# Mutating a minibinder against TusB

The starting design is a 91-residue minibinder that rests two helices against TusB, a sulfurtransferase complex subunit from Thalassolituus. All structures and outcomes here are computed, and none has been measured.

Target: MTLHLLFTSQLSSLNDLRRSLSSEDAIAFIGDGVYALPNWDSSHPCYYRIADCTQRGLSEIPGAIAIDDAQWVELCLQYPRTLSWKL

Starting design: SMNAAEAVKAVDKAIVELFVQLLKLGGIDAAKRIYRKYKKNPKKKSTQKRAIKDFKDFAEEQAKTNPDYEEVVKTAEKAEKFFESVEGLLP

On the binder's first helix, Val16, Phe19, Val20 and Leu23 cover the target's helical residues Asp69, Trp72, Val73 and Cys76. On the second, Lys32 hydrogen-bonds to target Thr82 and the backbone of Cys76 and Tyr79, while binder Ile28, Tyr35, Arg36 and Lys39 extend the interface. Each variant is built on and compared with the incumbent, the best design so far.

## 1. D12Y

Q: What does an aromatic ring do in place of the first helix's Asp12?

A: The modelled interface improves, and D12Y is carried forward. Aspartate has no steady partner, whereas tyrosine grazes target Ala70, perhaps burying a little more surface.

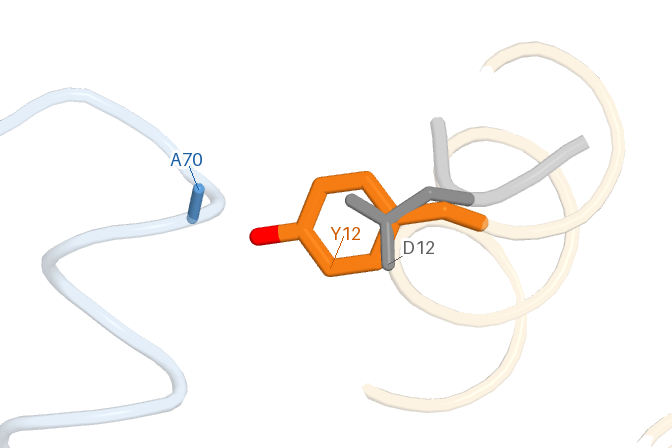
D12Y beside target Ala70, with the old side chain gray, the new one orange and the target blue. Throughout, dashed lines are the polar contacts of just the one model drawn; only those that persist from model to model count as bonds in the text.

## 2. K32D

Q: What if the second helix's Lys32 reverses its charge?

A: This is predicted to destabilize the complex severely. The binder can no longer be placed reliably. Aspartate presumably cannot replace lysine as a hydrogen-bond donor to the target's backbone.

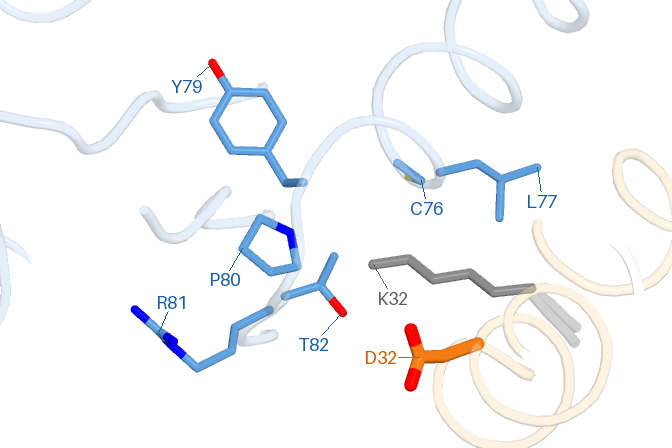
K32D with target Cys76, Leu77, Tyr79 and Thr82.

## 3. V20N

Q: How does a polar amide fare in place of the first helix's Val20?

A: Predicted affinity is much lower. Asparagine hydrogen-bonds to target Trp72 but loses valine's contact with target Asp69. The new bond may not repay the cost of stripping water from an amide.

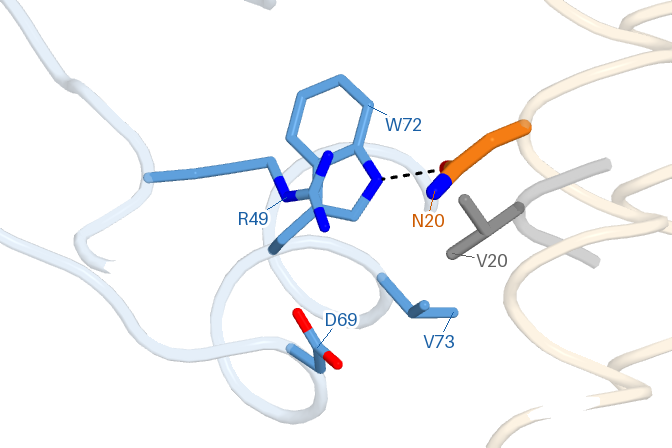
V20N with target Asp69 and Trp72.

## 4. F19Y+K32Y

Q: What happens with a new tyrosine on each interface helix?

A: The pair is strongly disfavored by the calculation, and no dependable binding arrangement emerges. Losing binder Lys32 is a plausible cause, though the hydroxyl added at position 19 could also contribute.

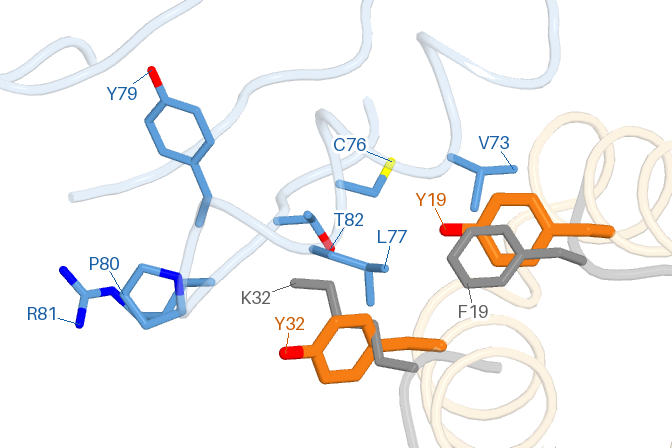
F19Y+K32Y with target Val73, Cys76, Leu77 and Thr82.

## 5. Y35H

Q: Can histidine stand in for the second helix's Tyr35?

A: The modelled interface deteriorates. Both rings lie against target Val73 and Leu77, but the smaller, more polar histidine probably covers these hydrophobic side chains less well.

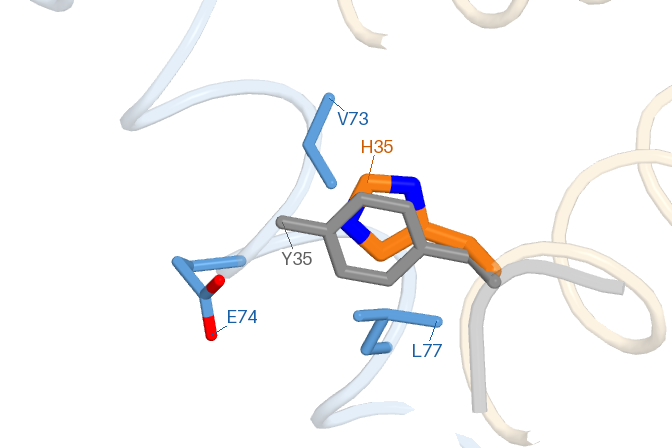
Y35H with target Val73, Glu74 and Leu77.

## 6. G27A

Q: Does a methyl group matter in the loop between the interface helices?

A: It is predicted to be beneficial, and G27A joins the incumbent. Neither residue contacts the target steadily, so the contacts leave this gain unexplained.

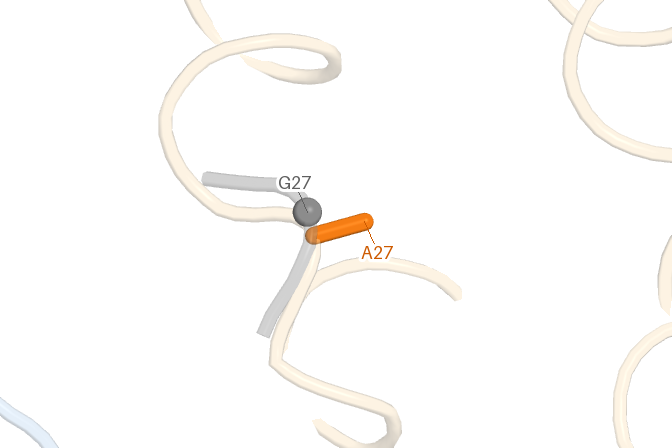
G27A, with no target residue close enough to draw.

## 7. Y12I+K39R

Q: What about isoleucine on the first helix and arginine on the second?

A: Predicted affinity is far lower. Arg39 preserves the salt bridge to target Glu74, while Ile12 loses tyrosine's contact with target Ala70. That loss may matter, but the two effects cannot be separated.

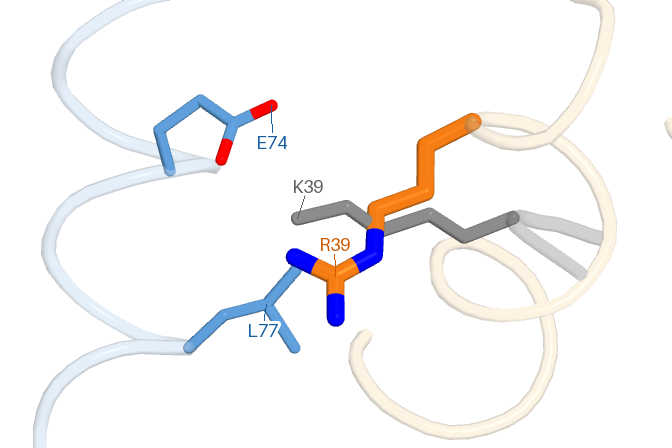
K39R with target Glu74 and Leu77.

## 8. K24H+L25I

Q: How does the end of the first helix respond to two mutations?

A: They are predicted to be strongly deleterious. His24 keeps the backbone hydrogen bond to target Lys86, meets target Phe7 and removes a positive charge near target Arg49. Ile25, like leucine, only brushes the target. Binder Phe19 loses target Cys76, but the contacts offer no clear reason for so large a drop.

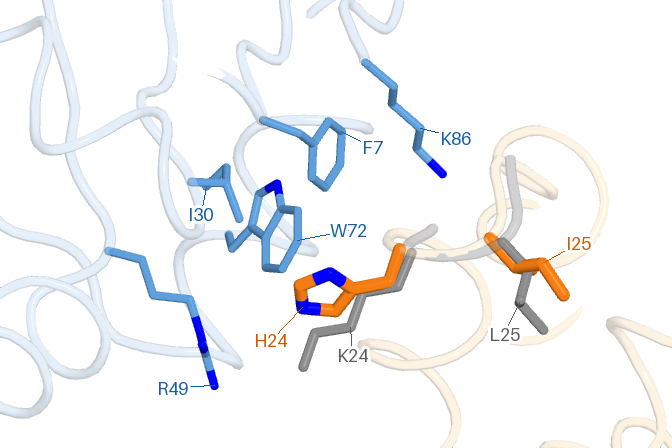
K24H+L25I with target Phe7, Arg49, Trp72 and Lys86.

## 9. G26Q

Q: What if the binder's loop residue Gly26 gains a long side chain?

A: The modelled interface deteriorates sharply. Glutamine reaches target Phe7, Ser84 and Lys86, but binder Lys24 loses its backbone hydrogen bond to that lysine. Glycine may allow a turn that glutamine distorts.

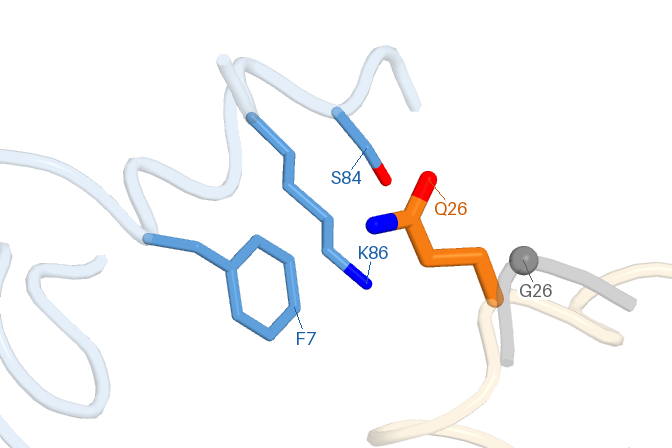
G26Q with target Phe7, Ser84 and Lys86.

## 10. K32T

Q: Can threonine do the work of binder Lys32?

A: It is disfavored by the calculation. Contact with target Leu77 survives, but the hydrogen bonds disappear, probably because threonine is too short to reach.

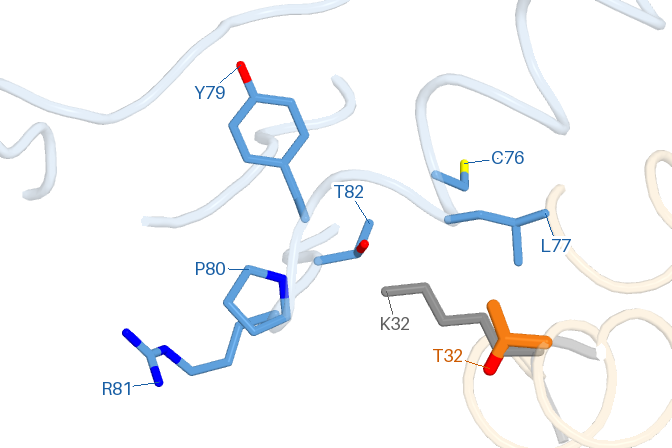
K32T with target Cys76, Leu77, Tyr79 and Thr82.

## 11. L25D

Q: What does an acid do at the end of the first helix?

A: It is predicted to destabilize the complex. Like leucine, aspartate only skims target Lys86, forming no salt bridge. Elsewhere the packing shifts: binder Leu23 and Tyr35 gain contacts, while Phe19 loses target Cys76.

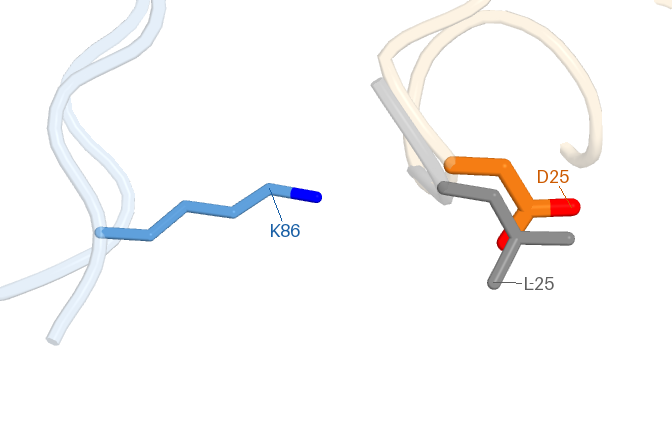
L25D beside target Lys86.

## 12. I28Q

Q: How does glutamine compare with Ile28 at the start of the second helix?

A: Predicted affinity is much lower. Glutamine replaces packing against target Thr82 with hydrogen bonds, but binder Val20 loses target Asp69, and binder Lys24 loses its bond to target Lys86. The new bonds may pull the binder out of position.

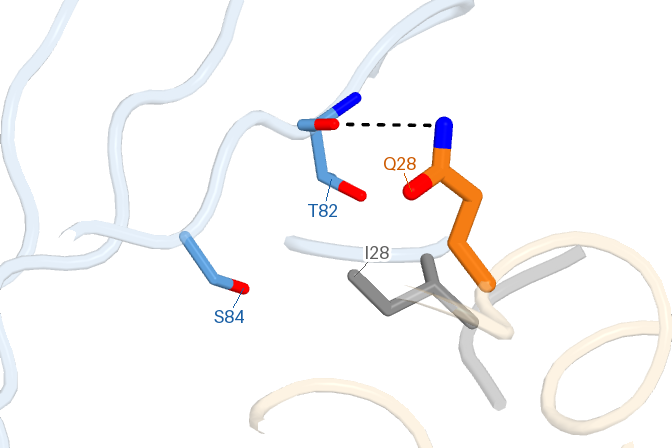
I28Q with target Thr82 and Ser84.

## 13. Y12V+V20L

Q: What if one side chain on the first helix shrinks while another grows?

A: The combination is predicted to be highly deleterious. Val12 loses target Ala70, and Leu20 keeps target Trp72 but gives up Asp69. Either mutation could be responsible.

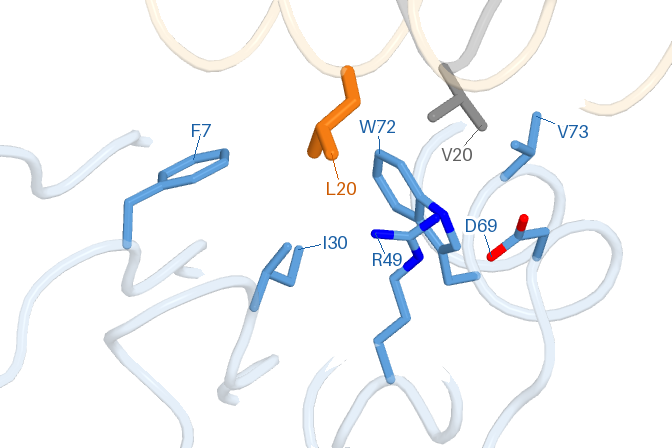
V20L with target Asp69, Trp72 and Val73.

## 14. K32Q

Q: Can a long, neutral hydrogen-bond donor replace binder Lys32?

A: The modelled interface deteriorates greatly. Glutamine retains target Leu77 and the backbone bond to Cys76, but loses Tyr79 and Thr82. Lysine's reach and charge may both matter, though the contacts do not explain why threonine costs less.

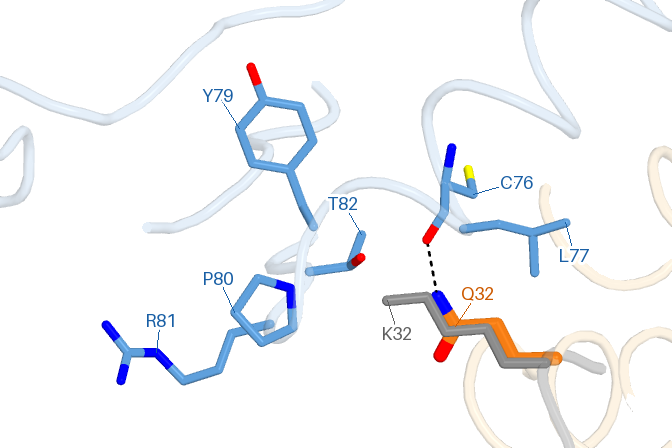
K32Q with target Cys76, Leu77, Tyr79 and Thr82.

## 15. L23F+K32D

Q: What if a larger hydrophobic residue on the first helix accompanies the charge reversal?

A: This variant is heavily disfavored by the calculation, and its placement on the target is uncertain. K32D does the same alone, so little can be learned about Phe23.

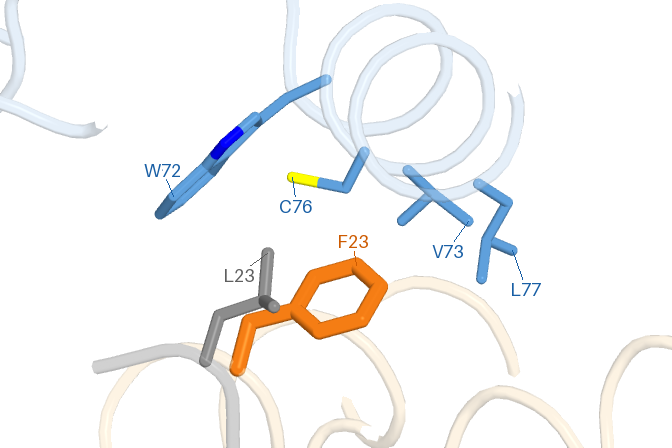
L23F with target Trp72, Val73 and Cys76.

## 16. I28P+E87S

Q: What happens with proline opening the second helix and serine on the fourth?

A: The pair is predicted to stabilize the complex, and both enter the incumbent. Pro28 keeps the contact with target Thr82, while position 87 has no steady partner before or after. Proline often suits a helix's first turn, but neither mutation is tested alone.

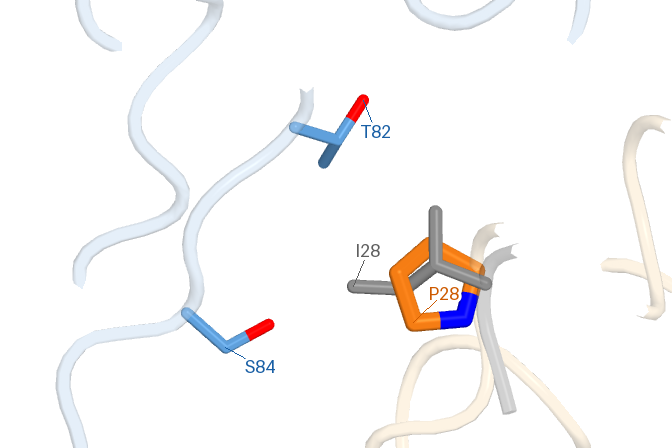
I28P with target Thr82 and Ser84.

## 17. F19A

Q: What if the first helix's Phe19 loses its ring?

A: Predicted affinity is higher, and F19A is kept. Alanine still meets target Val73 but no longer Cys76. Binder Val16, Leu23 and Lys39 gain packing against target Ala70, Val73 and Glu74 respectively, suggesting that the helices settle closer.

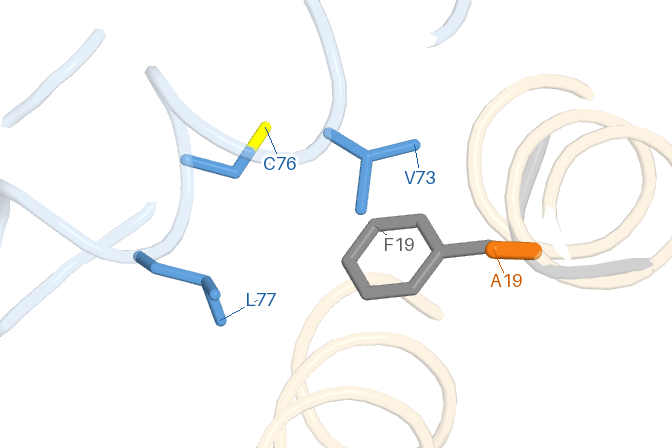
F19A with target Val73, Cys76 and Leu77.

## 18. K39N

Q: How much does the charge of the second helix's Lys39 matter?

A: The mutation is predicted to be roughly neutral, so the incumbent stays. The salt bridge to target Glu74 disappears, but binder Tyr35 gains a hydrogen bond to that glutamate, which may compensate.

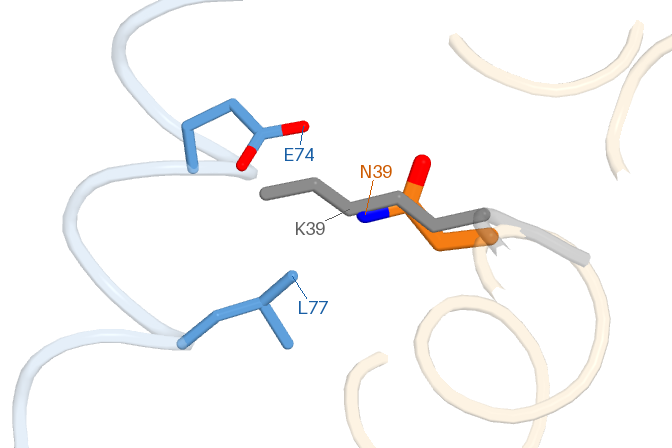
K39N with target Glu74 and Leu77.

## What this target wants

The best design is D12Y+F19A+G27A+I28P+E87S. It has a confidently modelled interface and is strongly favored over the start.

Final design: SMNAAEAVKAVYKAIVELAVQLLKLGAPDAAKRIYRKYKKNPKKKSTQKRAIKDFKDFAEEQAKTNPDYEEVVKTAEKAEKFFESVSGLLP

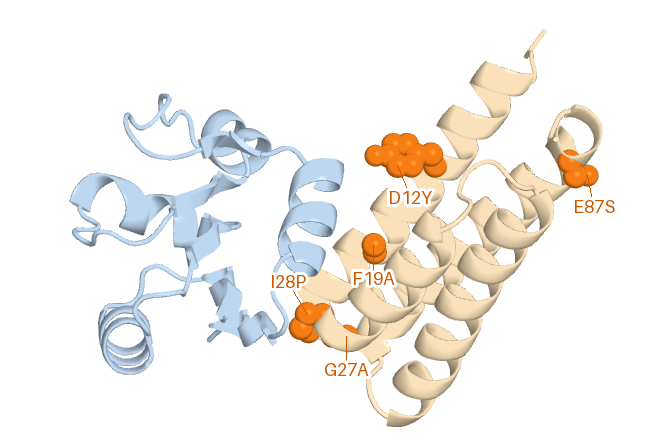
The final complex, with the target pale blue, the binder pale orange and side chains that differ from the start as orange spheres.

The predictions favor a closely fitting hydrophobic face over target Trp72, Val73, Cys76 and Leu77. Binder Val20, Leu23 and Tyr35 supply much of it, with Val16 alongside, and alanine is preferred to phenylalanine at 19. The clearest polar preference is for binder Lys32, a long, positive donor reaching the backbone at the end of the target's helix. The salt bridge from binder Lys39 appears replaceable.

Around this core, the calculation favors binder Tyr12, Gly26 and Ala27, with a nonpolar residue at 28. It disfavors replacing Lys32, as well as asparagine at 20, aspartate at 25, glutamine at 26 or 28, and histidine at 35. New hydrogen bonds at 20 or 28 are not expected to make up for the fit they disturb.